A tryptophan on a helix, with a phenylalanine one turn away and a strand running nearby, marks the site this nanobody is modelled against on the REDY-like protein HapK, from the Terrabacteria group. All the structures and binding outcomes here are computed, and none has been measured.

The target sequence: MPVVFFLNKLRDGVDPDAYEKWIREVDYPTARALPQIKSYVVAKIDGTLDGKPSPYPYIERVEITDLAEYQAALANGEGMEDFFNQWSSFVGESIAVHGEEIE

The starting nanobody: EVQLVESGGRLVRTGGSLRLSCAASGRDVFINSRGWFRQAPGKEREVVAAIILFFGYIWHADFVKGRFTISRDNAKNTVYLQMNSLKPEDTAVYYCAAGRFSIREEDYDYWGQGTQVTVSS

This is the structural model for those sequences.
Amino acid sequence: MPVVFFLNKLRDGVDPDAYEKWIREVDYPTARALPQIKSYVVAKIDGTLDGKPSPYPYIERVEITDLAEYQAALANGEGMEDFFNQWSSFVGESIAVHGEEIE
Amino acid sequence: EVQLVESGGRLVRTGGSLRLSCAASGRDVFINSRGWFRQAPGKEREVVAAIILFFGYIWHADFVKGRFTISRDNAKNTVYLQMNSLKPEDTAVYYCAAGRFSIREEDYDYWGQGTQVTVSS
């Protein structure tokens, strides 16, 4: 099952509550309207298991139909410029990886 | 650390075409965009085109839309700027840059040395 993960840090000075509100009100509806995205969740990370802050306070998991189809949907979709501008106003650093879930 | 090397800038006539190349070497896991910027004498540097690498999202400034096209070759770690229908107003030093998820200049951490493009009447 094809999957993409984003390991995210917010920009300095960004309010986490504002970002999480944006996720619920904009990010989730946008993602869930795309047929190329089968499932989309963002986890807020409370910390490492040894009790330290996570280097990535938010992790996105995107279950997709196909990497090329997913990339094309984001590259060419209506409103994607506004979406990327909004997302990048919250997320300052991101590592994006993709692969297959082991079943 | 990422190093960027531009090539391809030269003198061309109005209406001509030119292709710029930008080869990247080194690595930074936070680099998610590649962009072309330009600076004419006496003007501020401005973004011309950008690509968000993972998403495949491509952006072009309105003043070059339909004339310039950014593209990439992932195997060579190289981005290109195809410049068609060139005008004297396109005369500038062109810089490639690598940055975070953004088209904003302040989010670009790595810059090439620039390549001169001159468009004659």

Numbering is sequential along each chain and follows no antibody scheme. Each step is made on the working design, the best so far, and only improvements are carried forward.

## Glutamate at 107

The binder's Asp107, in CDR3, forms a salt bridge with the target's Arg11. Is glutamate in place of Asp107 positive, negative or neutral for affinity? Negative, by prediction. The bridge survives, while the hydrogen bond to the target's Glu81 passes from the binder's Trp59 to its Tyr57. The longer side chain may shift how the nanobody sits.

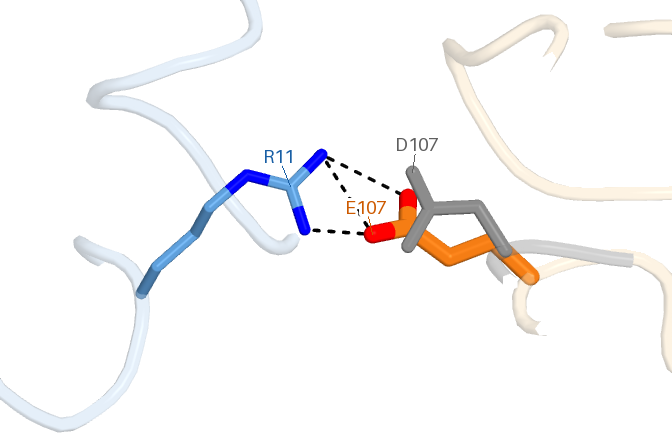
Glutamate (orange) in place of Asp107 (gray), with the target's Arg11 (blue). Here and below, any dashes link polar atoms that lie close in one sampled model; some don't hold up in repeat predictions, and the text doesn't count them.

## Aspartate at 30, phenylalanine at 57

In CDR1, Phe30 rests against the target's Glu93 and Ile95, and in CDR2, Tyr57 meets the target's Ala75, Glu81 and Phe84. Would you expect aspartate in place of Phe30 and phenylalanine in place of Tyr57 to help? No, the pair is predicted to hinder binding. Asp30 brings a negative charge near Glu93, and Phe57 no longer reaches Phe84. Either could be costly.

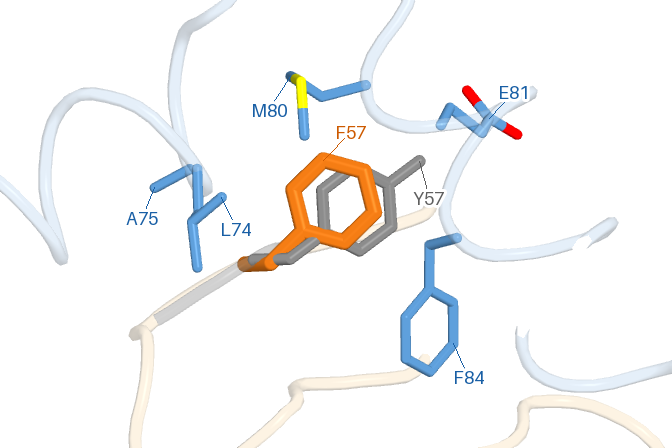
Phenylalanine in place of Tyr57, with the target's Ala75, Glu81 and Phe84.

## Tyrosine at 107

Does tyrosine in place of Asp107, the partner of the target's Arg11, make the nanobody bind better? No, predicted binding is far worse. The complex cannot be placed reliably, though a bulky, neutral ring is plausibly a poor exchange for a salt bridge.

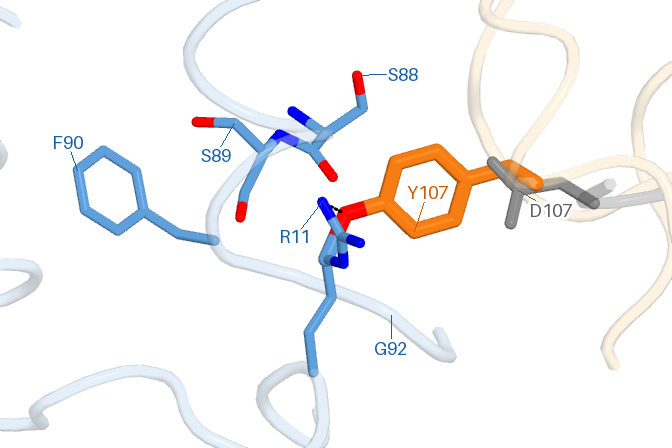
Tyrosine in place of Asp107, with the target's Arg11, Ser88 and Ser89.

## Leucine at 55, glutamate at 101

CDR2's Phe55 lies against the target's Phe6, Leu74 and Phe84, and CDR3's Phe101 against its Trp87 and Ser94. How would you rate leucine in place of Phe55 together with glutamate in place of Phe101? Strongly negative for predicted affinity. No dependable binding geometry emerges. Reduced packing or a charge beside Trp87 could be responsible, but the two substitutions cannot be separated.

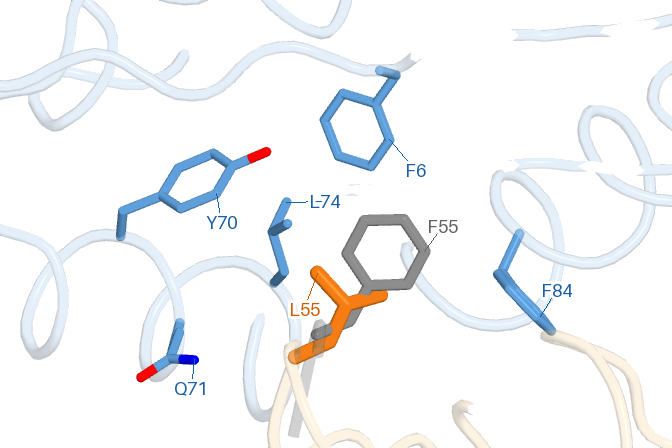
Leucine in place of Phe55, with the target's Phe6, Leu74 and Phe84.

## Histidine at 54

Phe54 in CDR2 touches the target's Val4, Ala96 and His98, and its backbone hydrogen-bonds to Gln71. Should histidine in place of Phe54 help engagement? No, it is expected to hinder it. His54 keeps the backbone bond and the Ala96 contact but loses the other two. Those losses alone may not explain the result.

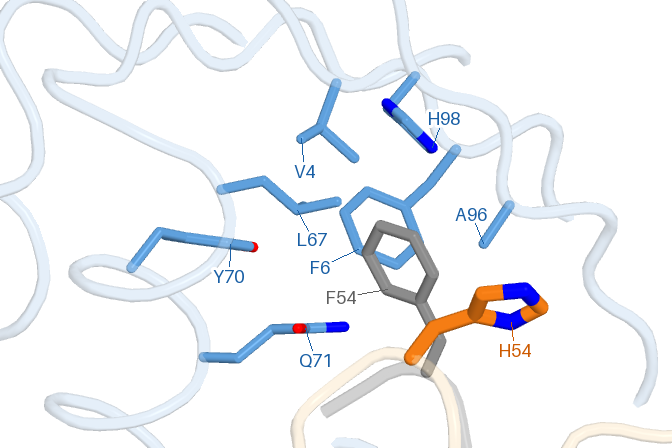
Histidine in place of Phe54, with the target's Val4, Gln71, Ala96 and His98.

## Aspartate at 54

Does aspartate in place of Phe54, removing the ring beside the target's Val4, Ala96 and His98, improve binding? No, predicted binding stays about the same. Asp54 retains only the backbone bond to Gln71, which the binder's Phe55 now also touches. The contacts do not explain why aspartate fares better than histidine.

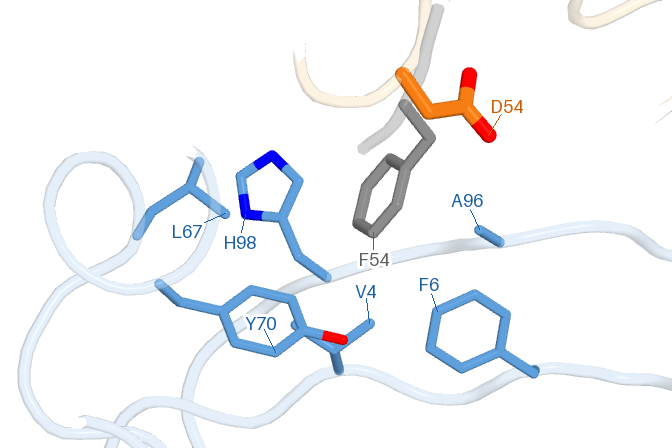
Aspartate in place of Phe54, with the target's Val4, Ala96 and His98.

## Asparagine at 55

The binder's Phe55 sits among the target's Phe6, Leu74 and Phe84. Is asparagine in place of Phe55 a gain, a loss or neither? A loss in predicted affinity. The model is too uncertain to give contacts, but a short amide may cover this greasy patch poorly.

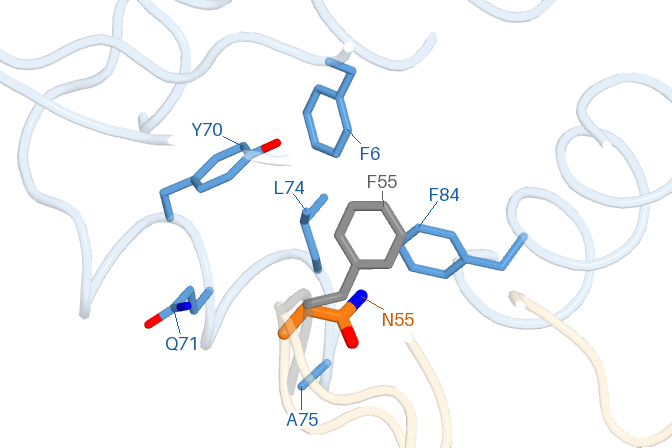
Asparagine in place of Phe55, with the target's Phe6, Leu74 and Phe84.

## Histidine at 101

Would histidine in place of Phe101, which leans on the target's Trp87 and Ser94, help the nanobody engage? No, modelled engagement seems unaffected. His101 touches Trp87, Ser88 and Val91 through Glu93, and hydrogen-bonds to the Val91 backbone. Losses elsewhere may offset this, including the bond from the binder's Arg104 to the Ser88 backbone.

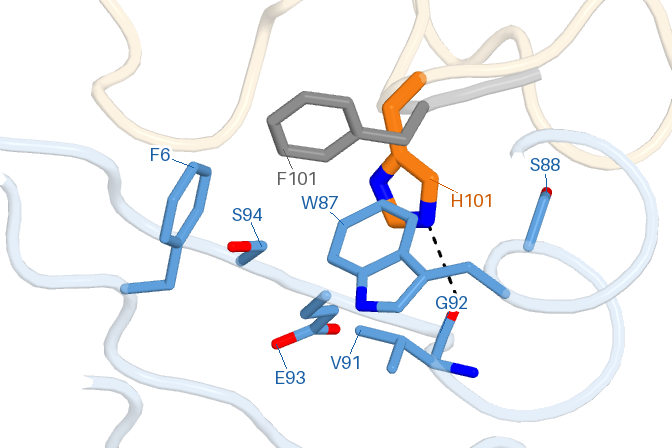
Histidine in place of Phe101, with the target's Trp87, Ser88 and Val91.

## Threonine at 30, arginine at 57

The binder's Phe30 covers the target's Glu93 and Ile95, while Tyr57 meets Ala75, Glu81 and Phe84. Do threonine in place of Phe30 and arginine in place of Tyr57 make it bind better? Yes, predicted binding goes up, and both join the working design.

Thr30 still touches Glu93. Arg57 lies along the target's Ala75, Met80 and Glu81 and hydrogen-bonds to the backbone of Leu74 and Ala75. Arginine plausibly suits carbonyls near a helix end with an acid close by, although the credit belongs to the pair.

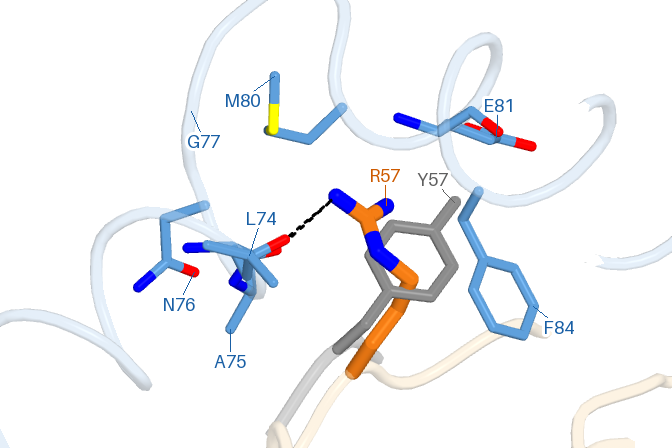
Arginine in place of Tyr57, with the target's Leu74, Ala75, Met80 and Glu81.

## Tyrosine at 57, glutamate at 107

The binder's Arg57 now holds the target backbone at Leu74 and Ala75, and its Asp107 pairs with Arg11. How do tyrosine in place of Arg57 and glutamate in place of Asp107 rate? Negative for computed affinity. Tyr57 trades those backbone bonds for a hydrogen bond to Glu81 and contact with Phe84, while Glu107 keeps the bridge. Glutamate was already unfavorable alone, so tyrosine's share is unclear.

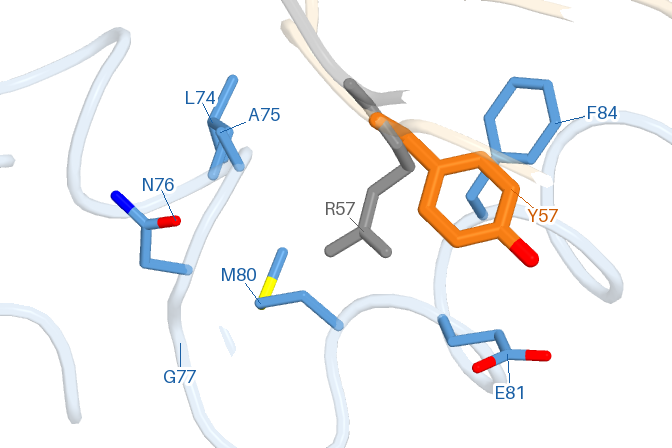
Tyrosine in place of Arg57, with the target's Leu74, Ala75, Glu81 and Phe84.

## Leucine at 29

Val29 in CDR1 touches the target's Ile95. Would you expect leucine in place of Val29 to help? No, predicted engagement is essentially unchanged. Leu29 meets the same residue, so its extra carbon apparently finds nothing new.

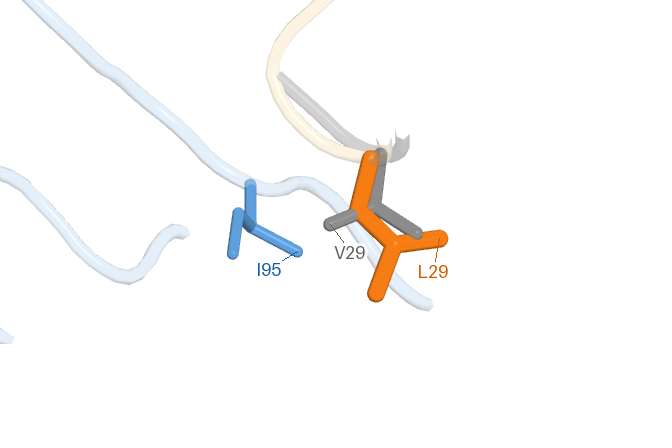
Leucine in place of Val29, with the target's Ile95.

## Valine at 101

In the working design, Phe101 contacts the target's Phe84, Trp87 and Ser94. Does valine in place of Phe101 improve binding? Yes, computed binding rises, and valine is kept.

Val101 fits against Trp87 and the strand from Gly92 to Ser94. The binder's Phe54 gains Trp87 and Ala96 while leaving Val4 and Tyr70, and its Thr30 reaches Ile95. A compact side chain may let the neighboring loops settle differently around the tryptophan.

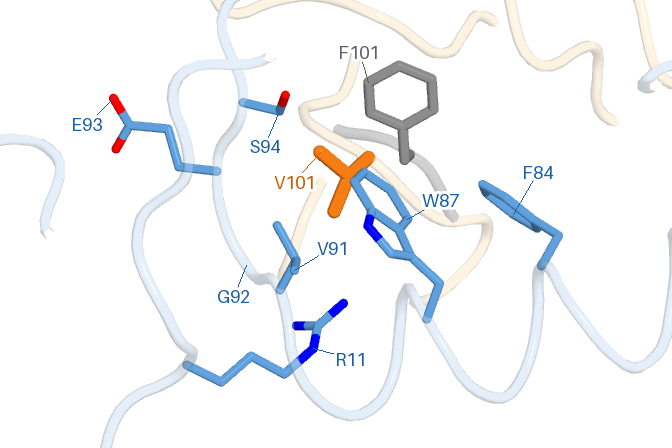
Valine in place of Phe101, with the target's Trp87, Gly92, Glu93 and Ser94.

## Isoleucine at 54

The binder's Phe54 now nestles among the target's Phe6, Trp87 and Ala96, with its backbone bonded to Gln71. Is isoleucine in place of Phe54 positive, negative or neutral? Negative, the prediction says. Ile54 keeps Phe6 and Ala96 but loses Trp87 and the hydrogen bond. Branching close to the backbone may fit poorly here.

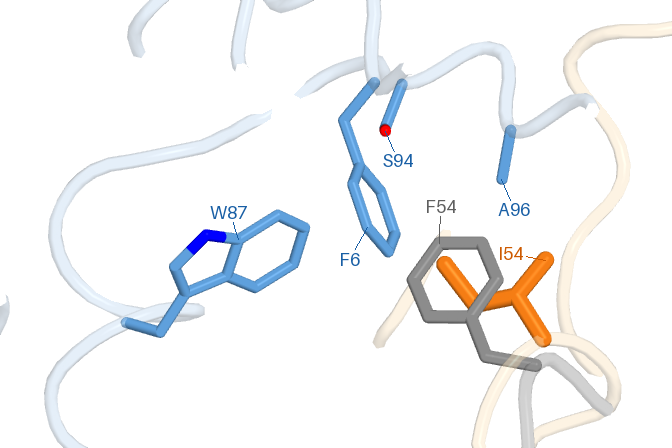
Isoleucine in place of Phe54, with the target's Phe6, Trp87 and Ala96.

## Glutamates at 29 and 55

The binder's Val29 touches the target's Ile95, and its Phe55 meets Gln71, Leu74, Ala75 and Phe84. Should glutamate in place of both Val29 and Phe55 help? No, modelled engagement stays about level. Glu29 keeps Ile95, and Glu55 keeps all but Phe84. Glutamate's carbon stem may supply packing that the shorter asparagine could not, though the surrounding design has also changed since that step.

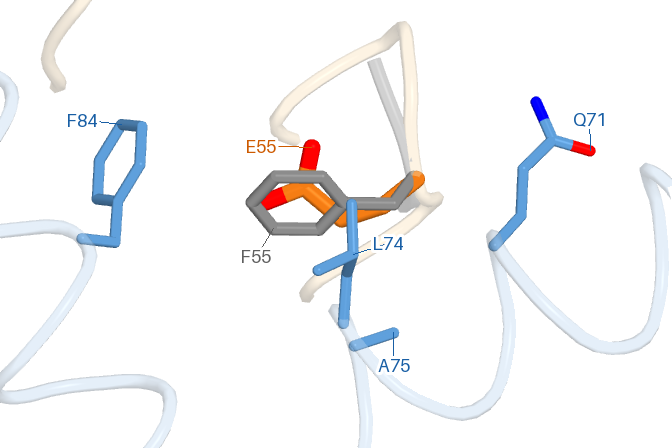
Glutamate in place of Phe55, with the target's Gln71, Leu74, Ala75 and Phe84.

## Valine at 33

Ser33 in CDR1 makes no consistent contact with the target. Does valine in place of Ser33 make the nanobody bind better? Yes, predicted binding improves, and the substitution enters the working design. Val33 has no lasting target contact either. The binder's Phe55 gains the target's Tyr70, while its Arg57 loses a bond to the Gly77 backbone. Valine may steady the loops from within, but the contacts leave the cause open.

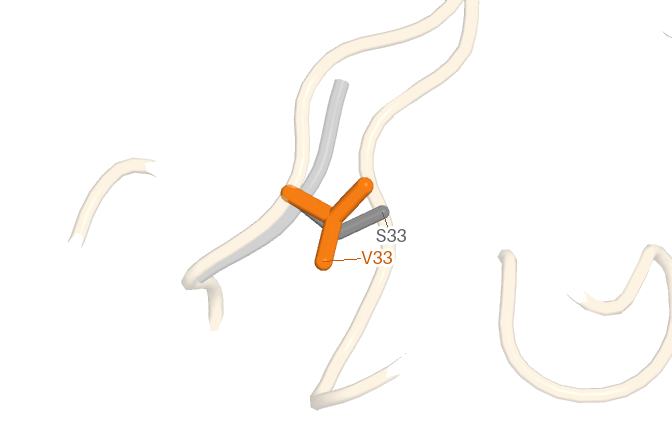
Valine in place of Ser33, with no target residue close enough to be drawn.

## Proline at 29

How would you rate proline in place of Val29, still beside the target's Ile95? Neutral for predicted affinity. Pro29 preserves that contact, although the binder's Phe55 slips away from Gln71. This position seems undemanding about shape.

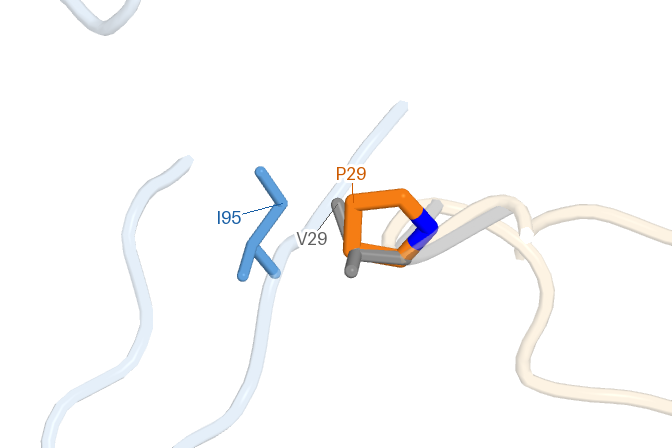
Proline in place of Val29, with the target's Ile95.

## What HapK wants from a binder

The best design has threonine in place of Phe30, valine in place of Ser33, arginine in place of Tyr57 and valine in place of Phe101. It is predicted to bind far better than the start, with a confidently modelled interface.

Its sequence: EVQLVESGGRLVRTGGSLRLSCAASGRDVTINVRGWFRQAPGKEREVVAAIILFFGRIWHADFVKGRFTISRDNAKNTVYLQMNSLKPEDTAVYYCAAGRVSIREEDYDYWGQGTQVTVSS

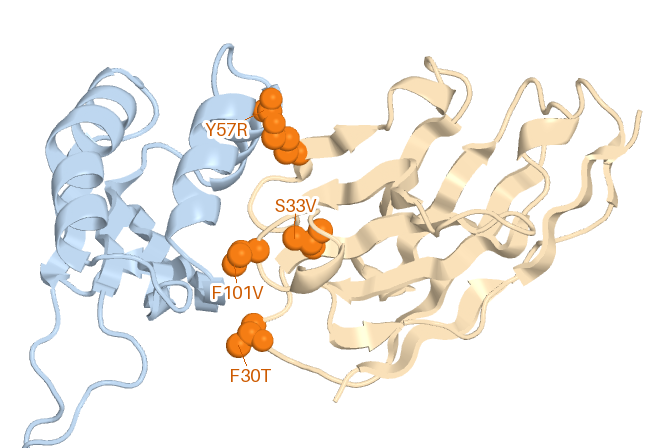
The whole final complex, with the target pale blue, the binder pale orange and the side chains that differ from the start as orange spheres.

The predictions favor an interface carried largely by CDR2. The binder's Phe54 and Phe55 together cover the target's hydrophobic patch of Phe6, Tyr70, Leu74, Phe84 and Trp87. Rings are not essential, since aspartate at 54 and glutamate at 55 (tried with Glu29) each hold level. Beside them, the binder's Arg57, favored together with Thr30, donates hydrogen bonds to the target's helix backbone.

Elsewhere on the binder, the predictions favor a compact valine at 101 against the target's Trp87, a short acid at 107 for its Arg11, and valine at 33 away from direct contact. Position 29 tolerates several side chains that touch Ile95. The substitutions they disfavor individually are histidine or isoleucine at 54, asparagine at 55, and glutamate or especially tyrosine at 107. The pairs to avoid are Asp30 with Phe57, Tyr57 with Glu107 and, above all, Leu55 with Glu101.